The target is the acyl carrier protein of Prosthecobacter, or possibly one domain of it.

Target sequence: MSDTLNSVVAIIREAVPGAEINPEADGDRSFKELGIDSLDKMSLLLGIQEKWNLEFTEQEIAELNSINDICRKVG

Starting nanobody, numbered sequentially along the chain: EVKLVESGGGLVQPGGSLRLSCAASGSILLFQAIGWYRQTPGKQRDLVADISHLGRLTYGDSVKGRFTISRDNTKNTVYLQMNSLKPEDTAVYYCYGRGLLPEEYWGQGTQVTVSS

Here is the predicted structure of the unmutated complex.
């Protein structure tokens, strides 16, 4: 898998311990479908922001709803 | 609304130690950075220490090697262990947090006085 995908998945697993993610199958699944709630989503996005030195707008946060959404944003 | 409440301040002799606590009313995992600033009368607040979301530590030059910041995510609490205290460390210590949509949160402050 790409370095970006690996890094994004690692951040999500750190922010949401116990999340069961198959990177090969779950990339386009919504966070809601993966059992990642809105507070968990905010926490993982803080990790993404720190890793890639980004600041997401409120609109961007609303549009980042899957692993692949994040990968496209940071990649 | 997240609230930050400091405790552990007080009077201590030079060379002594104190441990400050900052309890958050919500999850500290929702902060990009959380930690402490301090202020003496008539001066700007200075960074003492913070811890980033991913756990990176930052210390002010004057406290490095003497102070240790840590966090307990299960208790939503941040700690500042202050060792080898000097009169120059006398200040009001404020807990500070910065959130996702760069929202800033400040505690009420706790007085630390280092005097013989």
């Amino acid at each position: 898998m790409s370095d970006t995908l690996n890094s994004v998945v690692a951040i999500i697993r750190e922010a949401v311990p116990g999340a069961e993610i198959n990177p090969e199958a779950d990339g386009d699944r919504s966070f809601k479908e993966l059992g990642i709630d809105s507070l968990d989503k905010m926490s993982l996005l803080l990790g993404i922001q720190e890793k890639w030195n980004l600041e997401f707008t409120e609109q961007e946060i609303a549009e980042l709803n899957s692993i692949n959404d994040i990968c496209r944003k940071v990649g | 609304e997240v609230k930050l409440v400091e405790s552990g301040g007080g009077l201590v002799q030079p060379g002594g130690s104190l441990r400050l606590s900052c309890a958050a009313s919500g999850s500290i995992l929702l902060f990009q950075a959380i930690g402490w600033y301090r202020q003496t009368p008539g001066k700007q607040r200075d960074l003492v220490a913070d811890i980033s979301h991913l756990g990176r530590l930052t210390y002010g030059d004057s406290v490095k090697g003497r102070f240790t910041i840590s966090r307990d995510n299960t208790k939503n609490t941040v700690y500042l262990q202050m060792n080898s205290l000097k009169p120059e460390d006398t200040a009001v210590y404020y807990c500070y947090g910065r959130g996702l949509l760069p929202e800033e949160y400040w505690g009420q402050g706790t007085q630390v006085t280092v005097s013989s």

All structures and outcomes here are computed, and no experiment supports any statement about binding.

## Mutant 1

Problem: What does p.Thr58Asn do in the binder's CDR2?

Solution: It is predicted to be tolerated. Neither threonine nor asparagine makes lasting contact with the target, which probably explains why this polar exchange matters little. The starting design remains the parent, the best design so far.

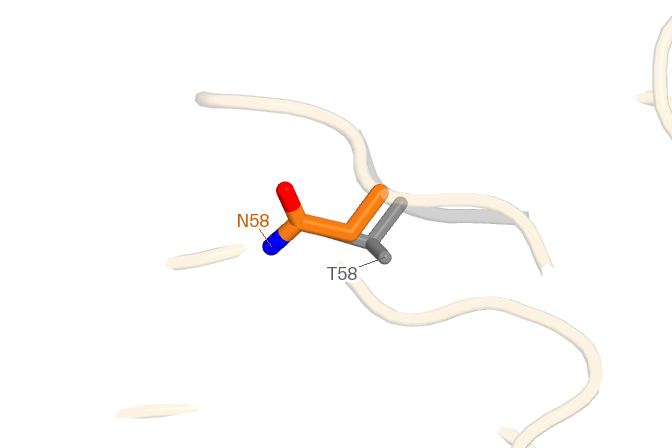
The p.Thr58Asn site, with the old side chain gray and the new one orange; target residues, blue in these close-ups, are too distant to appear. In every panel, a dashed line is a polar contact in that particular model; the text counts only contacts that most of the models share.

## Mutant 2

Problem: How does p.Gln32Tyr, in CDR1, affect the design?

Solution: It is predicted to be severely damaging. The parent's Gln32 lies against target Leu46 and hydrogen-bonds to its backbone and to target Gln49. With tyrosine, no reliable complex emerges. A bulky ring probably cannot reproduce the bonds of a slender, flexible amide.

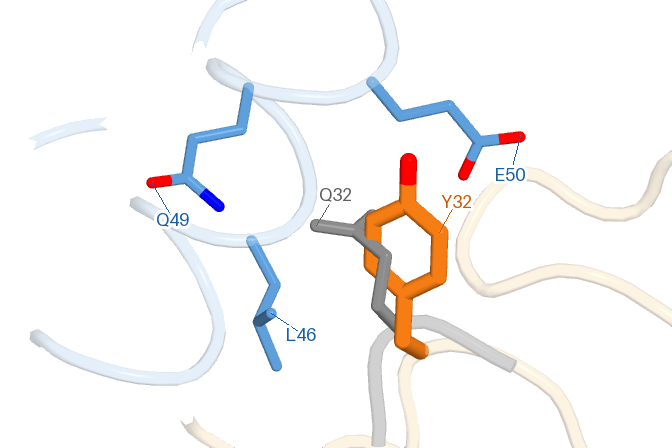
The p.Gln32Tyr substitution beside target Leu46, Gln49 and Glu50.

## Mutant 3

Problem: What follows from p.Phe31Arg/p.His53Ala/p.Leu54Lys, spanning CDR1 and CDR2?

Solution: The mutant is far less likely to bind, by the model. In the parent, Phe31 grazes target Leu46, His53 rests on target Ser43 and Leu46 while bonding to the Ser43 backbone, and Leu54 covers target Gly47 and Glu50. The mutant has no dependable placement. Losing the histidine ring or charging either hydrophobic position could be responsible.

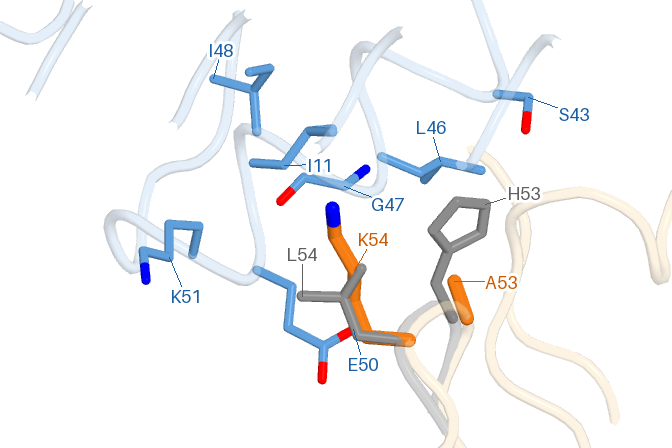
The p.Leu54Lys and p.His53Ala substitutions, overlaid on the parent's pose near target Ser43, Leu46, Gly47, Glu50 and Lys51.

## Mutant 4

Problem: What is the effect of p.His53Tyr in CDR2?

Solution: It is predicted to strengthen binding greatly. Tyrosine keeps histidine's contacts with target Ser43, Leu46 and Glu50, adds a hydrogen bond to the Ser43 side chain, and takes over contact with target Gly47 from binder Leu54. The backbone of binder Leu29 now bonds to Ser43 too. Glycine leaves room on the helix, which plausibly suits a larger ring with a polar tip. This mutant becomes the parent.

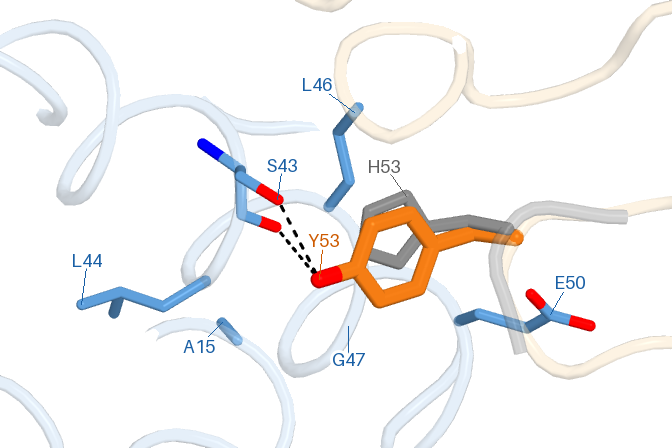
The p.His53Tyr substitution with target Ser43, Leu46, Gly47 and Glu50.

## Mutant 5

Problem: How does the neighboring substitution p.Leu54Phe fare?

Solution: The model rates it as tolerated. Phenylalanine retains leucine's contacts with target Glu50 and Lys51 and extends to Ile11 and Gly47, while binder Gln32 gains a hydrogen bond to Glu50. The ring evidently fits, but the added contacts bring no clear benefit, and the parent is kept.

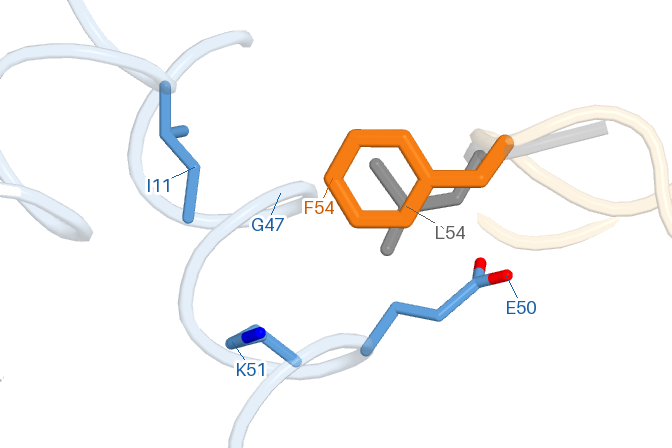
The p.Leu54Phe substitution among target Ile11, Gly47, Glu50 and Lys51.

## Mutant 6

Problem: What happens when p.Ala33Lys adds a charge to CDR1?

Solution: Predicted binding is essentially unchanged. Neither residue engages the target consistently, so the long, charged side chain presumably stays clear of the interface. The parent keeps Ala33.

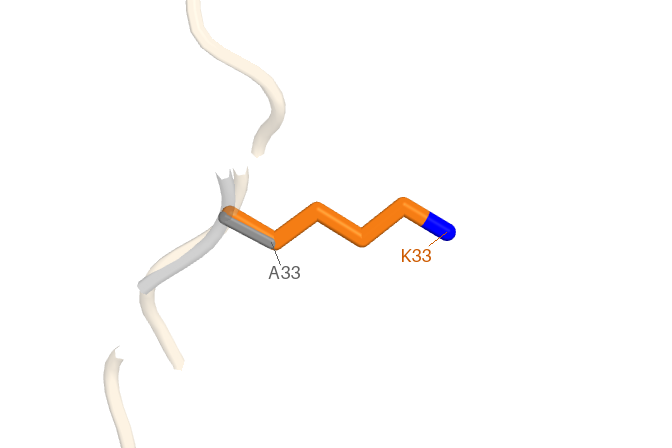
The p.Ala33Lys site, with no target residue near enough to draw.

## Mutant 7

Problem: How does p.Tyr53His/p.Thr58Ser/p.Pro102Asn, in CDR2 and CDR3, compare with the parent?

Solution: It is predicted to weaken binding. His53 gives up tyrosine's contact with target Gly47 and its bond to the Ser43 side chain. Binder Leu29 and Gln32 also lose their hydrogen bonds. Ser58 stays off the target, and Asn102 only brushes target Glu55. Given mutant 4, the return to histidine is the likeliest cause.

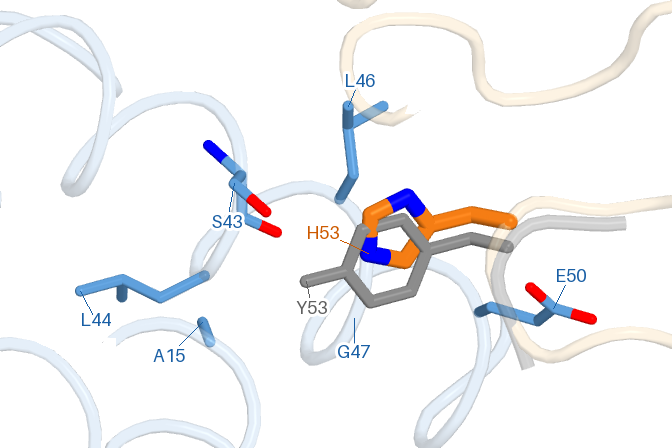
The p.Tyr53His substitution near target Ser43, Leu46, Gly47 and Glu50.

## Mutant 8

Problem: What does p.Gln32Asp/p.Gly99Lys/p.Leu100Phe do across CDR1 and CDR3?

Solution: The combination is predicted to be highly damaging. In the parent, all these positions border target Leu46, and Leu100 also nestles against target Met42, Leu45 and Ile61. The model cannot dock the mutant convincingly. Aspartate may be too short for glutamine's bonds, and lysine or phenylalanine may crowd the hydrophobic patch, but their effects cannot be separated.

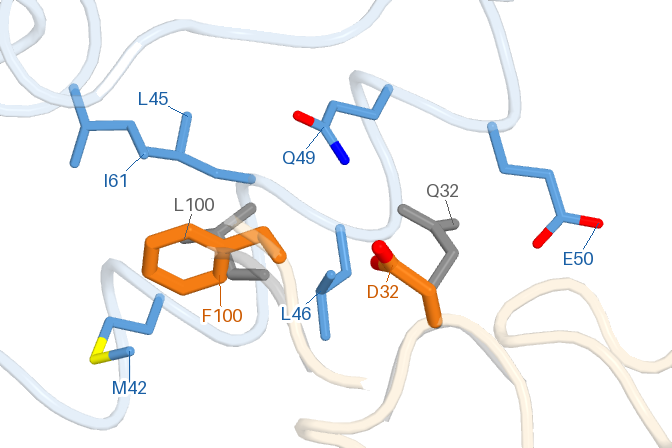
The p.Leu100Phe and p.Gln32Asp substitutions, overlaid on the parent's pose near target Met42, Leu46, Gln49 and Ile61.

## Mutant 9

Problem: What results from p.Ser52Lys/p.Leu54His/p.Leu100Trp, in CDR2 and CDR3?

Solution: The set is predicted to be tolerated, though the binder sits differently. Positions 52 and 54 lose their hydrogen bonds to target Glu50, with Lys52 now skimming target Glu58 and His54 lying against Glu55. Trp100 keeps target Met42 and Ile61, leaves Leu45 and Leu46, and makes backbone hydrogen bonds to Ser38 and Lys41. This says little about how these residues would suit the original arrangement, and the parent stays.

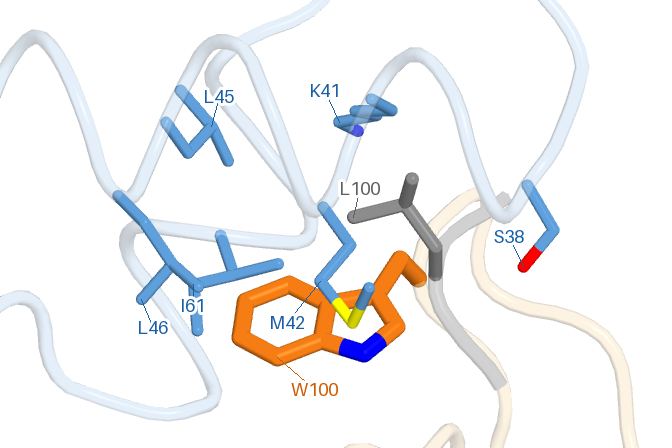
The p.Leu100Trp substitution, with the old binder overlaid on the new pose, near target Ser38, Lys41, Met42 and Ile61.

## Mutant 10

Problem: What does p.Leu54Lys do by itself?

Solution: Binding is predicted to weaken sharply. The parent's Leu54 leans on target Glu50 and Lys51, whereas lysine yields no trustworthy complex. Despite the nearby glutamate, a positive charge may be unwelcome beside Lys51 and hydrophobic Ile11. This substitution could alone account for mutant 3.

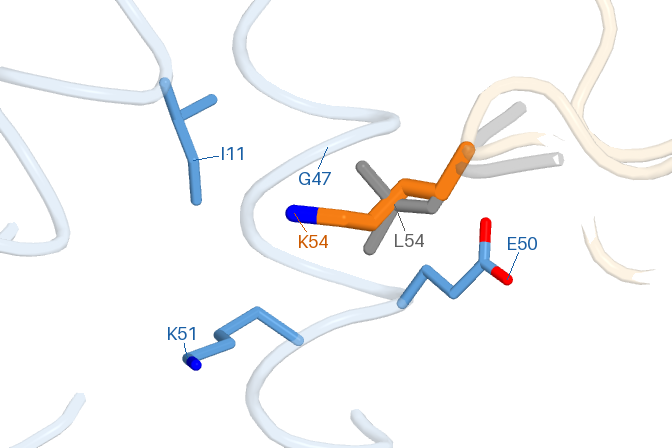
The p.Leu54Lys substitution, overlaid on the parent's pose among target Ile11, Gly47, Glu50 and Lys51.

## Mutant 11

Problem: How does p.Pro102Asn, in CDR3, fare alone?

Solution: It is predicted to be advantageous. Proline makes no lasting target contact, while asparagine lightly meets target Glu55. Binder Gln32 loses its hydrogen bonds to target Leu46 and Gln49, so the contacts do not readily explain the gain. Removing proline may let the loop settle more comfortably. This mutant becomes the parent.

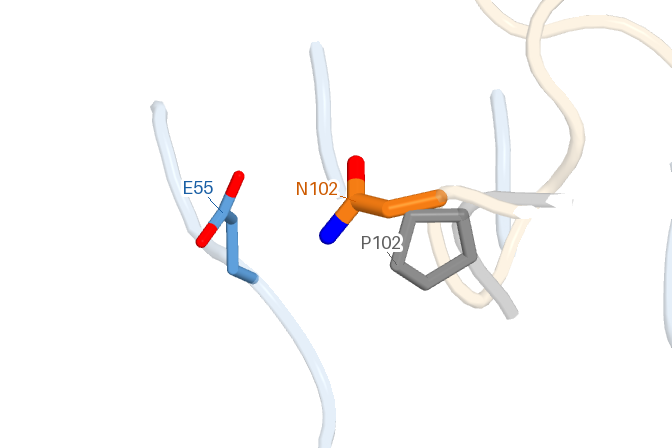
The p.Pro102Asn substitution beside target Glu55.

## Mutant 12

Problem: What is the effect of p.Phe31Ser/p.Ser52Arg/p.Leu101Arg, which alters every CDR?

Solution: By the model, binding becomes much less likely. The substitutions remove Phe31 from beside target Leu46, the Ser52 hydroxyl that bonds to target Glu50, and the Leu101 side chain that rests on target Glu58 and Ile61. No credible complex remains. Arginine may be too large for these sites despite the neighboring acids, though no single substitution can be blamed.

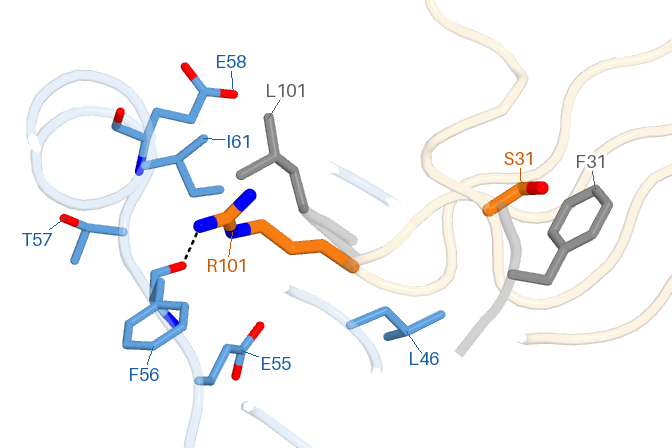
The p.Leu101Arg and p.Phe31Ser substitutions with target Leu46, Thr57, Glu58 and Ile61.

## Mutant 13

Problem: What follows from p.Ile34Val/p.Leu54Phe/p.Glu103Arg, again spread over all the CDRs?

Solution: The combination is predicted to strengthen binding. Phe54 again adds target Ile11 and Gly47 to leucine's contacts. Binder Gln32 regains its bonds to target Leu46 and Gln49 and adds one to Glu50, while Leu100 loses touch with target Leu45. Positions 34 and 103 stay off the target, although exchanging glutamate for arginine may suit its acidic surface. Phe54 alone was neutral in an earlier parent, so the credit belongs to the set. All of it passes into the new parent.

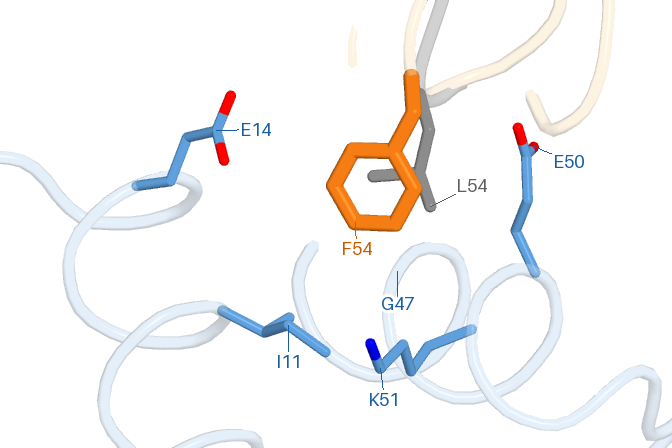
The p.Leu54Phe substitution near target Ile11, Glu14, Gly47, Glu50 and Lys51.

## Mutant 14

Problem: What does p.Leu100Tyr do in CDR3?

Solution: The model predicts it to be very damaging. Tyrosine keeps leucine's contacts with target Met42 and Ile61 but loses Leu46, and binder Leu101 parts from target Thr57. A branched aliphatic side chain seems to fit this patch better than a long, flat ring. That agrees with Trp100, which also left Leu46 and was tolerated only in a rearranged complex.

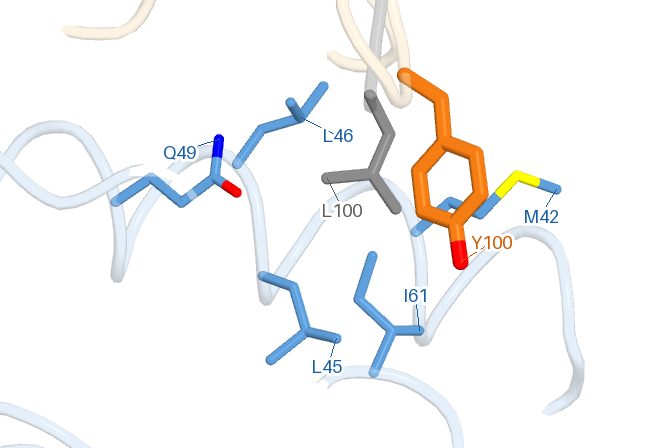
The p.Leu100Tyr substitution among target Met42, Leu45, Leu46, Gln49 and Ile61.

## Mutant 15

Problem: How does p.Leu29Val/p.Tyr53Lys/p.Leu101Tyr, with a substitution in each CDR, perform?

Solution: It is predicted to weaken binding drastically. In the parent, Tyr53 and the Leu29 backbone hydrogen-bond to target Ser43, and Leu101 lies along target Thr57, Glu58 and Ile61. The mutant's position on the target is unresolved. Losing the Tyr53 ring is a plausible cause, but the other substitutions may contribute.

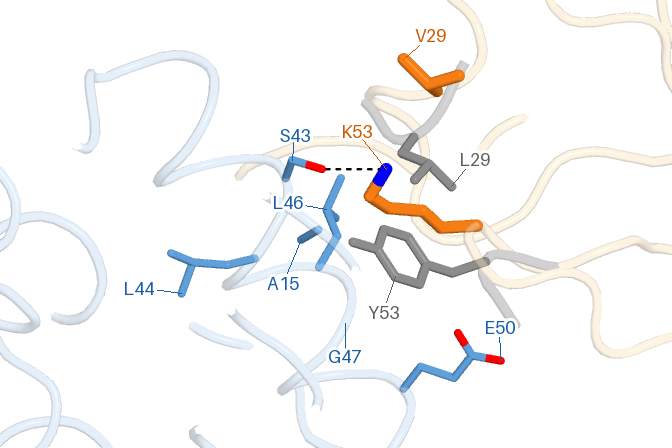
The p.Tyr53Lys and p.Leu29Val substitutions near target Ser43, Leu46, Gly47 and Glu50.

## Mutant 16

Problem: What happens when p.Tyr53Phe removes a hydroxyl from CDR2?

Solution: The mutant is less likely to bind, by the model. The ring still covers target Ser43, Leu46 and Gly47, but its hydrogen bonds to Ser43 vanish. Binder Gln32 also loses hold of target Leu46 and Glu50, and a new contact between Phe54 and target Glu14 does not compensate. Tyrosine's advantage therefore seems to involve its hydroxyl as well as its ring.

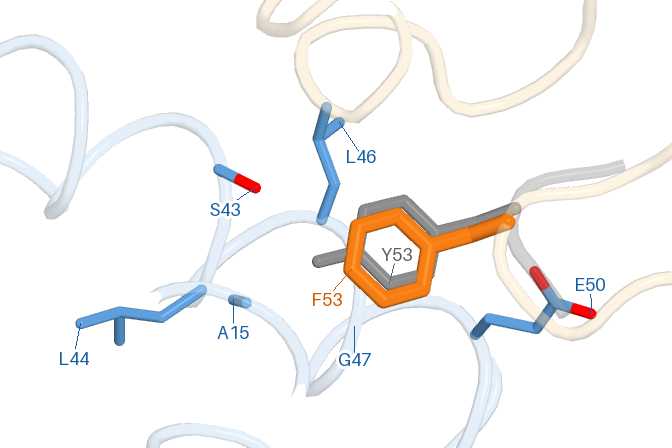
The p.Tyr53Phe substitution with target Ser43, Leu46, Gly47 and Glu50.

## Mutant 17

Problem: What is the effect of p.Phe31Leu in CDR1?

Solution: It is predicted to be damaging. Both residues make only glancing contact with target Leu46, so the interface offers no clear explanation. Phenylalanine may help support the binder's own loop.

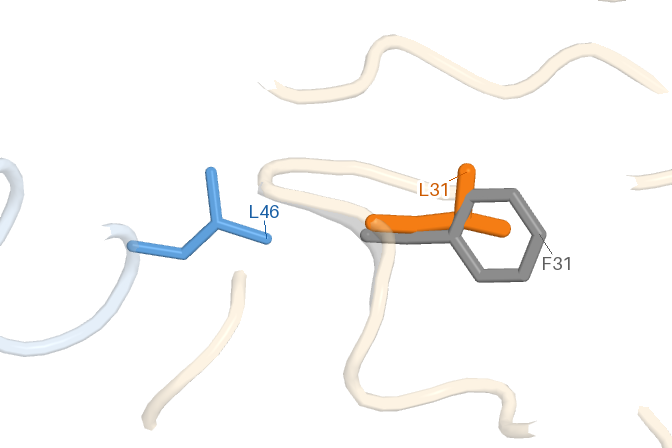
The p.Phe31Leu substitution beside target Leu46.

## What the predictions favor

The best design is mutant 13, which carries p.Ile34Val/p.His53Tyr/p.Leu54Phe/p.Pro102Asn/p.Glu103Arg. It is far more likely to bind than the starting design, by the model, and its interface is predicted with confidence.

Final sequence: EVKLVESGGGLVQPGGSLRLSCAASGSILLFQAVGWYRQTPGKQRDLVADISYFGRLTYGDSVKGRFTISRDNTKNTVYLQMNSLKPEDTAVYYCYGRGLLNREYWGQGTQVTVSS

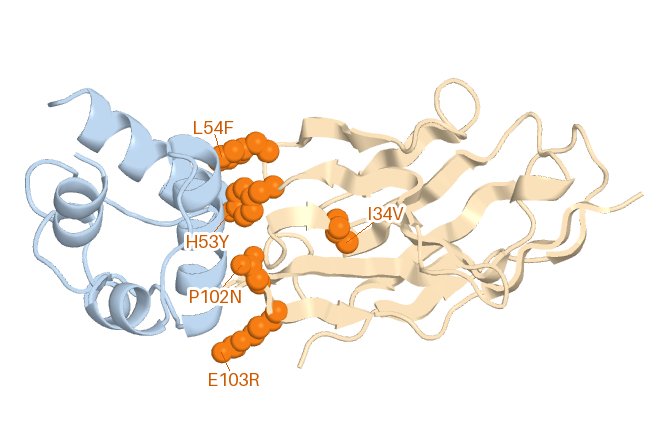
The final complex, with the target pale blue, the binder pale orange and side chains that differ from the start as orange spheres.

The predictions favor a binder that covers the target helix from Met42 to Lys51 with hydrophobic side chains and well-placed hydrogen bonds. Binder position 53 does best with tyrosine, whose ring lies over target Leu46 and Gly47 and whose hydroxyl can bond to Ser43. Position 54 suits leucine or phenylalanine beside target Glu50 and Lys51. Binder Gln32 and Ser52 supply uncharged polar partners for Glu50, with Gln32 also reaching Gln49 and the Leu46 backbone.

In CDR3, the favored design keeps Leu100 against target Met42, Leu46 and Ile61, and Leu101 against Thr57, Glu58 and Ile61. Asparagine is preferred to proline at 102, where it ultimately hydrogen-bonds to target Glu55. Binder Phe31 is worth keeping despite its slight contact, while positions 33 and 58 accept the substitutions tried.

The predictions argue against tyrosine at binder positions 32 and 100, lysine at 54, leucine at 31, and histidine or phenylalanine at 53. Although the target is acidic, no mutant that puts lysine or arginine at a contacting position improves on its parent.